Target, an XRE family transcriptional regulator from Hyphomicrobiales (possibly one domain of it): MTPEQCRAARGWLDWSQDNLASAAHVSLSTVRDFEKSRHVPIANNLAAMEAALEMQGIVFVDDGGTYGITYAKPEKEQGALDGIN

Starting antibody Fv: VH: EVQLVESGGGVVQPGRSLRLSCAASGFTFSSYQMHWVRQAPGKGLEWVAVILLNGRYKYYADSVKGRFTISRDNSKSTLYLQMNNLRAEDTAVYYCARIHLFYSPSSGGILTKGSYWGQGTLVTVSS VL: QSVLTQPPSVSAAPGQKVTISCSGSSSIVNIDTVSWYQQLPGTAPKLLIYDSSKRASGIPDRFSGSKSGTSATLGITGLQTGDEADYYCGTPTINPIYLVFGGGTKLTVL

Folding the sequences together gives this model.
């Protein structure tokens, strides 16, 4: 995951940097400094940020110099109470 | 209808290997996290592993880390568990499960949104 | 060995109420949310409660959940003989991703 992909993924989800930090259990400064290309997080924190975005349906694309994101929208569960899809 | 059908269970000796499969149908398999959960006879549920959407991210319980490998083939809608160096304590019914973990900004926490389970496959590790 | 503690068994008569507790050990300080699962004899588990208090699809309102600190409670009112099952609490984590189940509680309806 690149800083550009991270900003794009948050933009798709309509997430603040604080939302991502909370979802990944990392500090806000970790997210902010990564997205500003100031600091690459330690491997566990970067993986946690990536996993938090993938849990929401984001898939990171790195295909021979083509970089981006896709969104795998989960199917709506029938009869779900307070269903967050 | 969501369906998950496990296969590949059996009786094996300690130190041997076994590969479990789970055939998924009734949903877009590539859009969901997939889990293995096991239950030793007469015991409770133990989470084993998760694999995320494209198979790049995988996480394991400490009890199986380094011995088990979770994988998926999205083109075949199939989940796998490769179990190496099996031990007697690995004896259990192994469930394939679609357990959707996600973050809710409104709740401020990680939630479980729905769960679907197969009927399980029995793995017995004994001499 | 479960880091979420549940009573091994509970019992009550048909029509009565029962509660099942789930407590984090001192090694699990941050339980974000709790889910509850029902396992009927010889079947796979089924989700009852998620986000500590929300019922899954198709679950009757006799099932309820609550959370306070590191403890959670499943409540079942109007007990029926069909409620006789094993009940598990579960909690997800991230960094790393991990799912923890309680040891389970056997409900007997006398």
């Amino acid at each position: 995951m690149t800083p550009e992909q991270c900003r794009a993924a948050r933009g798709w989800l309509d997430w603040s940097q604080d939302n991502l930090a909370s979802a990944a259990h990392v500090s806000l400064s970790t997210v902010r400094d990564f997205e500003k290309s100031r600091h690459v997080p330690i491997a566990n924190n970067l993986a946690a940020m990536e996993a938090a975005l993938e849990m929401q349906g984001i898939v990171f694309v790195d295909d021979g110099g083509t970089y981006g994101i896709t969104y795998a929208k989960p199917e709506k569960e029938q009869g779900a109470l307070d269903g967050i899809n | 209808e969501v369906q998950l059908v496990e296969s590949g269970g059996g009786v094996v000796q300690p130190g041997r290997s076994l590969r479990l499969s789970c055939a998924a149908s009734g949903f877009t398999f590539s859009s969901y996290q997939m889990h293995w959960v096991r239950q030793a006879p007469g015991k409770g549920l133990e989470w084993v592993a998760v694999i995320l959407l494209n198979g790049r991210y995988k996480y394991y319980a400490d009890s199986v880390k380094g011995r088990f490998t979770i994988s998926r083939d999205n083109s075949k809608s199939t989940l796998y568990l490769q179990m190496n160096n099996l031990r007697a304590e690995d004896t259990a019914v192994y469930y394939c499960a679609r357990i959707h973990l996600f973050y809710s900004p409104s709740s401020g926490g990680i939630l479980t949104k729905g769960s679907y389970w197969g009927q399980g496959t029995l793995v017995t590790v004994s001499s | 060995q479960s880091v979420l503690t549940q009573p091994p068994s509970v019992s009550a008569a048909p029509g009565q109420k029962v509660t099942i507790s789930c407590s984090g050990s001192s090694s699990i300080v941050n339980i974000d949310t709790v889910s509850w699962y029902q396992q009927l004899p010889g079947t796979a588990p089924k989700l009852l409660i998620y986000d500590s208090s929300k019922r899954a699809s198709g679950i009757p309102d006799r099932f309820s959940g609550s959370k306070s600190g590191t403890s959670a409670t499943l409540g079942i009112t109007g007990l029926q003989t069909g409620d006789e099952a094993d009940y598990y609490c579960g909690t997800p984590t991230i960094n790393p991703i991990y799912l923890v189940f309680g040891g389970g509680t056997k409900l007997t309806v006398l």

The site spans a helical patch around Ser22 and Ala23 with Trp15 and His25 nearby, a helical stretch from Ala47 to Gln56, a strand at Val59 and Phe60, and a long loop from Ala72 onward. Binder residues are labelled VH or VL, and all others are the target's. Numbering is sequential along each chain.

All structures and outcomes here come from computation, not from an assay. Each trial edits the working design, the best so far, and is compared with it.

## Trial 1: VH 103 and 110

My read on VH Tyr103Asn + VH Ile110Tyr is a large predicted loss in affinity. Both positions lie in CDR-H3. VH Tyr103 rests against Trp15, Ser22 and Ala23 and forms a hydrogen bond to Gln56 through its backbone, while VH Ile110 only grazes Ala23. The edited binder cannot be placed reliably on the target. Trading a broad ring for a small polar amide is a plausible cause, but the pair does not separate the edits.

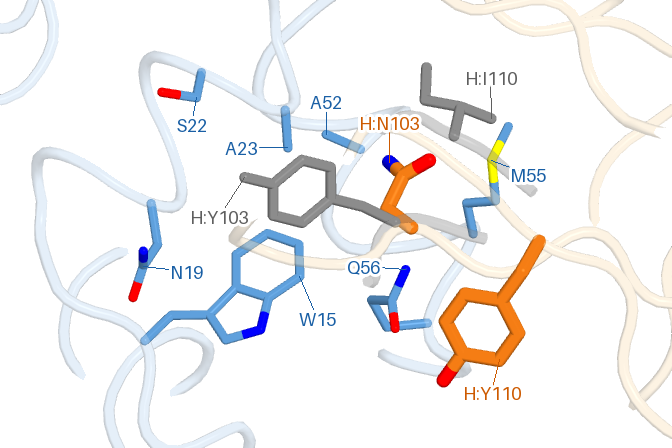
VH Tyr103Asn + VH Ile110Tyr near Trp15, Ser22, Ala23 and Gln56, with old side chains gray, new ones orange and target residues blue. The close-ups each come from a single predicted structure, whose polar contacts are dashed; the discussion ignores those that don't recur across predictions.

## Trial 2: VH 102 and 110

Carrying VH Phe102Asp + VH Ile110Arg, the binder is predicted to be much weaker than the working design. VH Phe102 lies against Ile84, and VH Ile110 is just within reach of Ala23. Again no trustworthy complex emerges. Both edits put charges in place of hydrophobic CDR-H3 side chains, and the cost of shielding a charge from water may be the problem at either position.

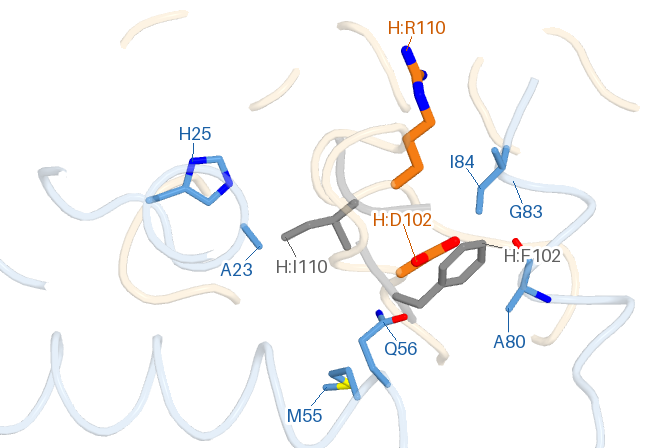
VH Phe102Asp + VH Ile110Arg, shown with Ala23, Met55, Gln56 and Ile84.

## Trial 3: VH 100 and 102

Within the binder, VH His100Leu + VH Phe102Ser leaves predicted affinity about the same. VH His100 sits against Pro74, whereas the leucine makes no lasting contact. At VH 102, serine exchanges packing with Ile84 for a hydrogen bond to Gln56. Neither ring seems indispensable, though a gain could be masking a loss. The working design stays.

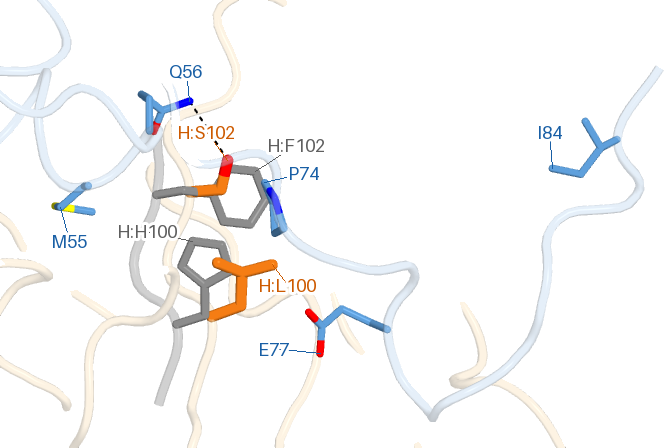
VH His100Leu + VH Phe102Ser, shown with Gln56, Pro74 and Ile84.

## Trial 4: VH 26 and 31

The binder bearing VH Gly26His + VH Ser31Tyr outperforms the working design in the prediction. In CDR-H1, VH 26 only brushes Glu75 before and after. VH Ser31 scarcely reaches Ala72 and Lys73, but the larger tyrosine settles against Ala72. Elsewhere, VH Phe102 gains packing with Gln56, and VL Ser57 with Gln78. A ring covering the alanine's methyl group is a reasonable explanation, although neither edit is tested alone. Both are carried forward.

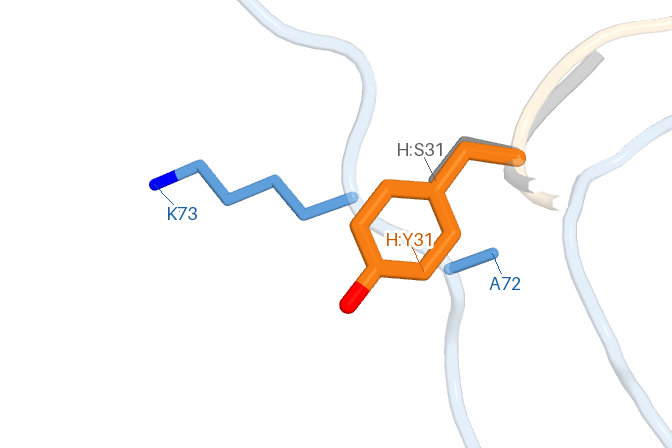
VH Ser31Tyr beside Ala72 and Lys73.

## Trial 5: VH 31 and 103

The VH Tyr31Asp + VH Tyr103Pro pair sharply reduces predicted affinity. It removes one ring from Ala72 and another from Trp15, Ser22 and Ala23, and the resulting binding geometry is too uncertain to read. Aspartate brings negative charge toward a loop that holds Glu75 and Glu77, while proline restricts the backbone and lacks an amide hydrogen. Either could contribute.

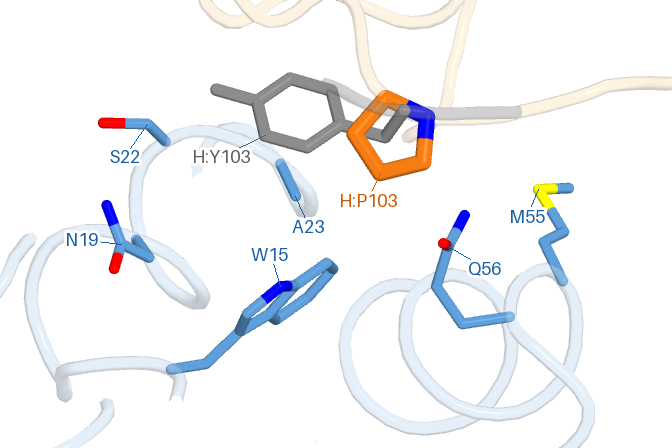
VH Tyr103Pro, shown with Trp15, Ser22, Ala23 and Gln56.

## Trial 6: VH 32

For VH Tyr32Arg, I read the prediction as a loss in affinity. The CDR-H1 tyrosine leans on Pro74 and hydrogen-bonds to the backbone of Glu75. Arginine bonds to the backbone of Lys73 instead and lies along Pro74 and Glu75. The binder shifts, breaking the hydrogen bonds from VH Thr28 to Glu75 and the salt bridge from VH Arg98 to Glu77. A positive charge looks attractive beside glutamates, but this long side chain appears to unsettle the arrangement around it.

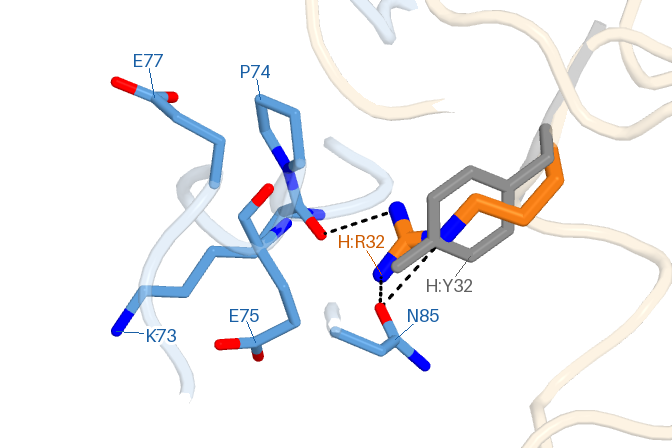
VH Tyr32Arg beside Lys73, Pro74, Glu75 and Glu77.

## Trial 7: VH 110 and VL 98

With VH Ile110Trp + VL Tyr98Thr, the binder is predicted to be stronger than the working design. By this stage VH Ile110 rests on Met55. Tryptophan keeps that contact, spreads over Ala23 and Ala52, and hydrogen-bonds to the backbone of Ala23. VH Leu52 also gains contact with Met55. An indole suits such a spot, offering a wide nonpolar face and an NH donor. VL 98, in CDR-L3, has no persistent target contact in either form, though it could act indirectly. Both edits join the working design.

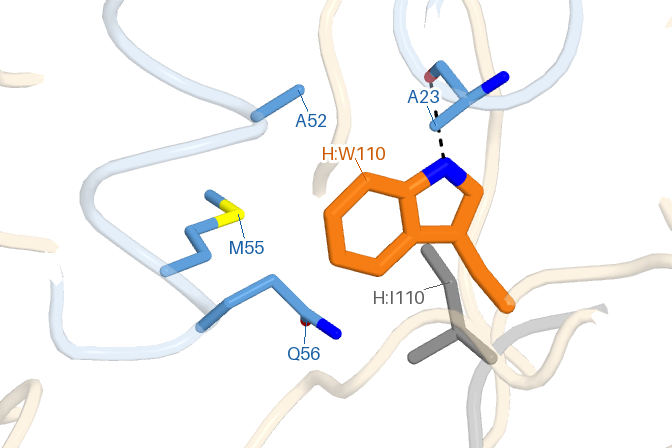
VH Ile110Trp, shown with Ala23, Ala52 and Met55.

## Trial 8: VH 54

The VH Asn54Ser change increases the binder's predicted affinity. This CDR-H2 asparagine hardly meets Glu54, whereas serine hydrogen-bonds to it through both backbone and side chain. VH Leu52 and VH Leu53 also close onto Glu54, the latter adding a backbone hydrogen bond. The shorter side chain probably lets the loop approach more closely. The gain comes despite losing the VH Arg56 salt bridge to Glu50 and the contacts of VH Tyr57 with Ala47 and VH Pro105 with Asn19. The edit is kept.

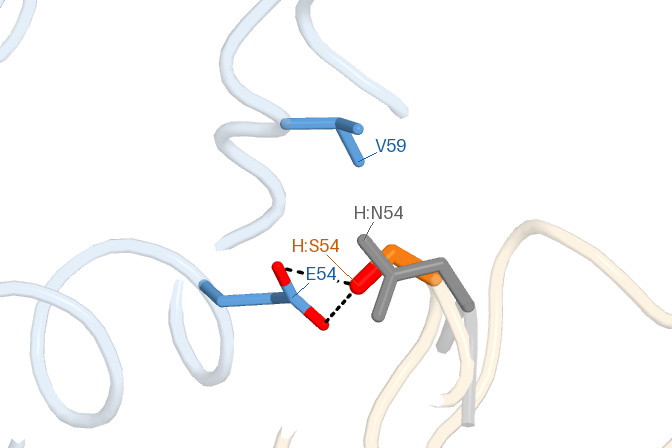
VH Asn54Ser near Glu54 and Val59.

## Trial 9: VH 32 and 110

The binder bearing VH Tyr32Gln + VH Trp110Phe is predicted to underperform the working design. Glutamine gives up the hydrogen bond to the Glu75 backbone and only skims Glu75 and Glu77. Phenylalanine still covers Ala23 and Met55, but misses Ala52 and has no donor for the Ala23 backbone. Nearby contacts rearrange: VH Arg98 gains a salt bridge to Glu75, while VH His100 leaves Pro74 and VH Phe102 leaves Gln56. Either lost hydrogen bond could matter.

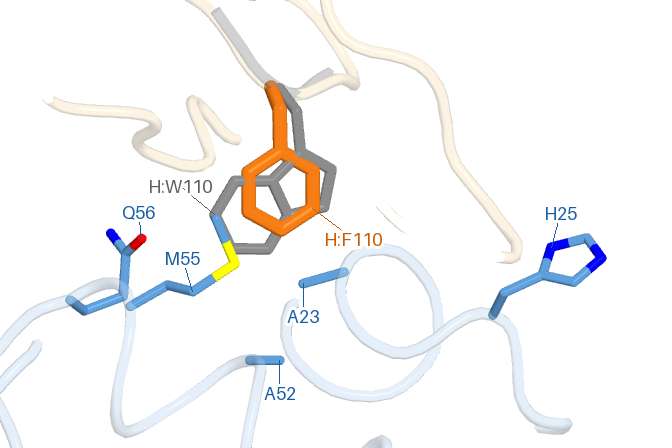
VH Trp110Phe, shown with Ala23, Ala52 and Met55.

## Trial 10: VH 27 and 32

The VH Phe27Trp + VH Tyr32His pair is roughly neutral for predicted affinity. VH 27 stays at the fringe of Glu75. Histidine preserves the hydrogen bond to the Glu75 backbone and lies against that residue. VH Arg98 and VH Tyr116 gain bonds to the target loop's backbone, while VL Tyr50 loses its bond to Ala80. Set beside arginine and glutamine, this suggests that VH 32 suits a ring able to bond to the Glu75 backbone. Neither edit is kept.

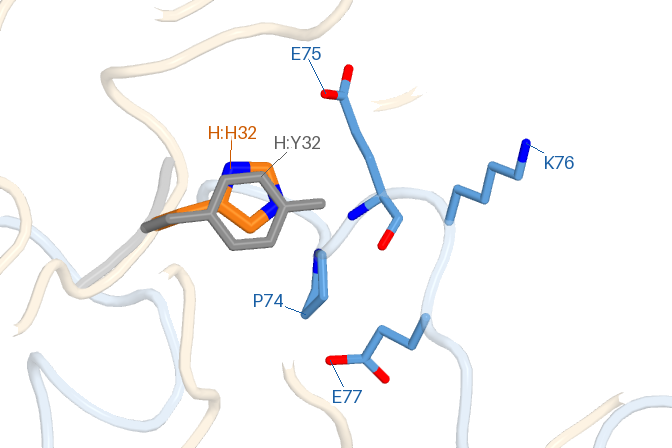
VH Tyr32His beside Pro74, Glu75, Lys76 and Glu77.

## Trial 11: VL 50

On VL Tyr50Trp, my read of the prediction is no real difference in affinity. This framework tyrosine lies over Gly79 and hydrogen-bonds to the backbone of Ala80. Tryptophan retains only a glancing contact with Ala80, and VH Pro105 regains Asn19. The tyrosine's contacts may therefore contribute little. The working design stays.

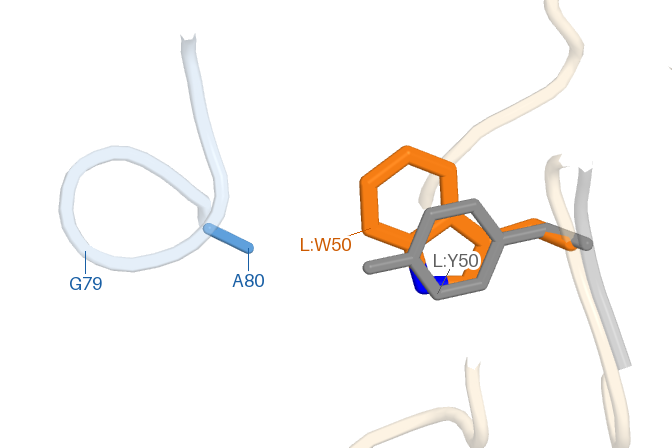
VL Tyr50Trp beside Gly79 and Ala80.

## Trial 12: VH 59

Carrying VH Tyr59Phe, the binder is expected to hold the target about as well as the working design. Both rings sit against Ala51 from CDR-H2. The edit removes only the hydroxyl, which this nonpolar contact apparently does not need. Tyrosine remains.

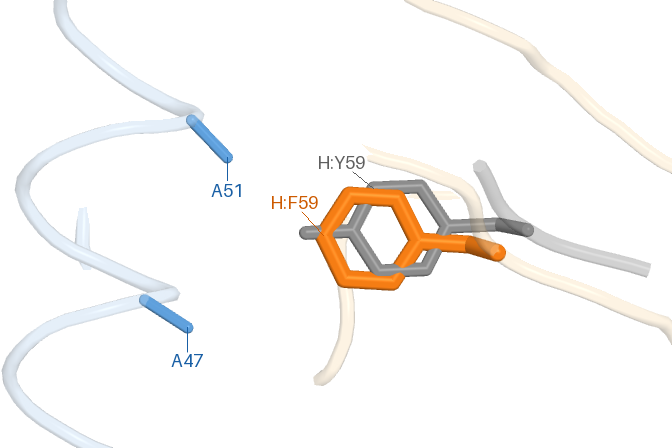
VH Tyr59Phe near Ala47 and Ala51.

## Trial 13: VH 28 and 115

The VH Thr28Lys + VH Ser115Ala change does not appreciably alter predicted affinity. In CDR-H1, threonine's backbone and side-chain hydrogen bonds to Glu75 give way to simple packing by lysine, with no salt bridge. In CDR-H3, VH 115 loses its backbone hydrogen bond to Gln78. The contacts do not explain why this costs so little, though exposed hydrogen bonds often add little over bonding to water. Neither edit is kept.

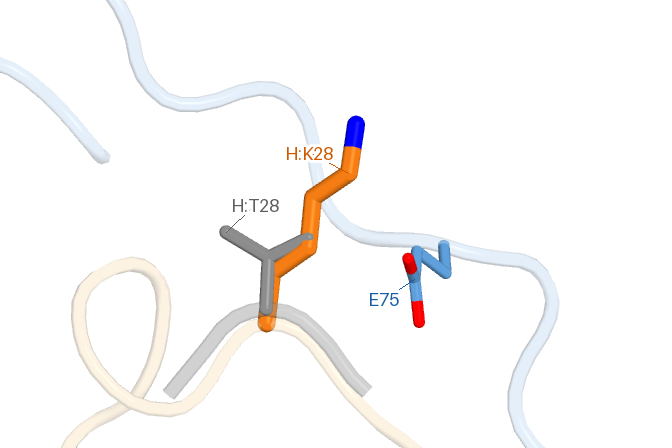
VH Thr28Lys beside Glu75.

## Trial 14: VH 55

In the prediction, the binder bearing VH Gly55His falls behind the working design. The CDR-H2 glycine lightly touches Glu54, while histidine makes no sustained target contact. VH Leu53 loses its packing with Glu54, and the contacts given up in trial 8 return, including the VH Arg56 salt bridge to Glu50. Glycine may permit a turn that keeps the loop close to Glu54, a fit that seems worth more than the salt bridge.

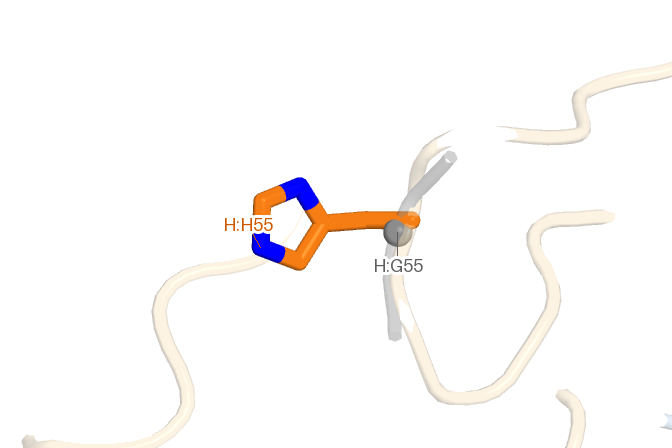
VH Gly55His, with no target residue close enough to be drawn.

## Trial 15: VH 103

The VH Tyr103Met substitution greatly reduces predicted affinity. Methionine still reaches Trp15 and Ala23 and adds Asn19, but loses Ser22 and the backbone hydrogen bond to Gln56. VH Pro105 comes away from Trp15, and VL Tyr50 from Ala80. This lone edit shows that hydrophobicity is not enough here. The rigid ring probably both fills the patch and positions CDR-H3, which also fits the losses in trials 1 and 5.

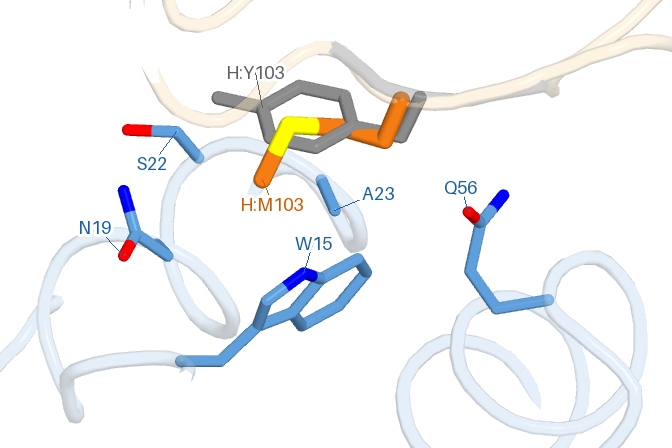
VH Tyr103Met, shown with Trp15, Asn19, Ser22, Ala23 and Gln56.

## The final design

The best design is the one reached in trial 8, predicted to bind far better than the start and with a confidently modelled interface. It carries VH Gly26His + VH Ser31Tyr + VH Asn54Ser + VH Ile110Trp + VL Tyr98Thr.

Final sequence: VH: EVQLVESGGGVVQPGRSLRLSCAASHFTFSYYQMHWVRQAPGKGLEWVAVILLSGRYKYYADSVKGRFTISRDNSKSTLYLQMNNLRAEDTAVYYCARIHLFYSPSSGGWLTKGSYWGQGTLVTVSS VL: QSVLTQPPSVSAAPGQKVTISCSGSSSIVNIDTVSWYQQLPGTAPKLLIYDSSKRASGIPDRFSGSKSGTSATLGITGLQTGDEADYYCGTPTINPITLVFGGGTKLTVL

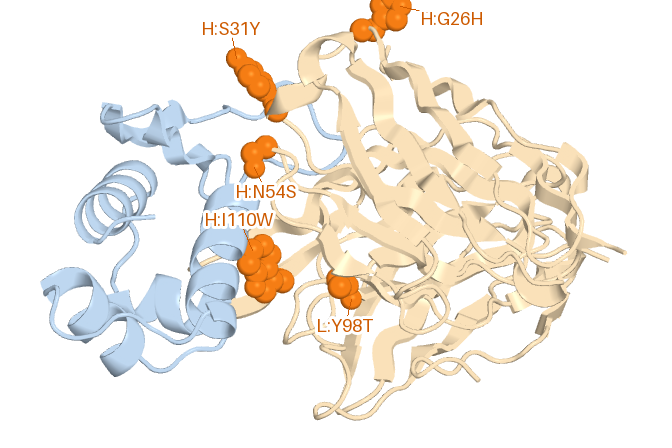
The whole final complex, with the target pale blue, the binder pale orange and side chains that differ from the start as orange spheres.

## What this target wants

The predictions favor large aromatic side chains from CDR-H3 over the helical surface. Tyrosine at VH 103, against Trp15, Ser22 and Ala23, has the clearest support. Tryptophan at VH 110 appears to suit Ala23, Ala52 and Met55, although that evidence comes from paired edits.

At Glu54, they favor a compact CDR-H2, with serine at VH 54 supplying hydrogen bonds and glycine at VH 55. Along the long loop, they lean toward tyrosine at VH 31 over Ala72, and tyrosine or perhaps histidine at VH 32 bonding to the Glu75 backbone. VH 27, 28, 59, 100, 102 and 115 and VL 50 accept at least one substitution, some only tested in pairs, without predicted benefit.

The predictions argue against replacing VH Tyr103, adding bulk at VH 55, placing arginine at VH 32, or charging VH 102 and VH 110 together. Despite the glutamates in this site, they favor close packing and well-placed hydrogen bonds over added charge.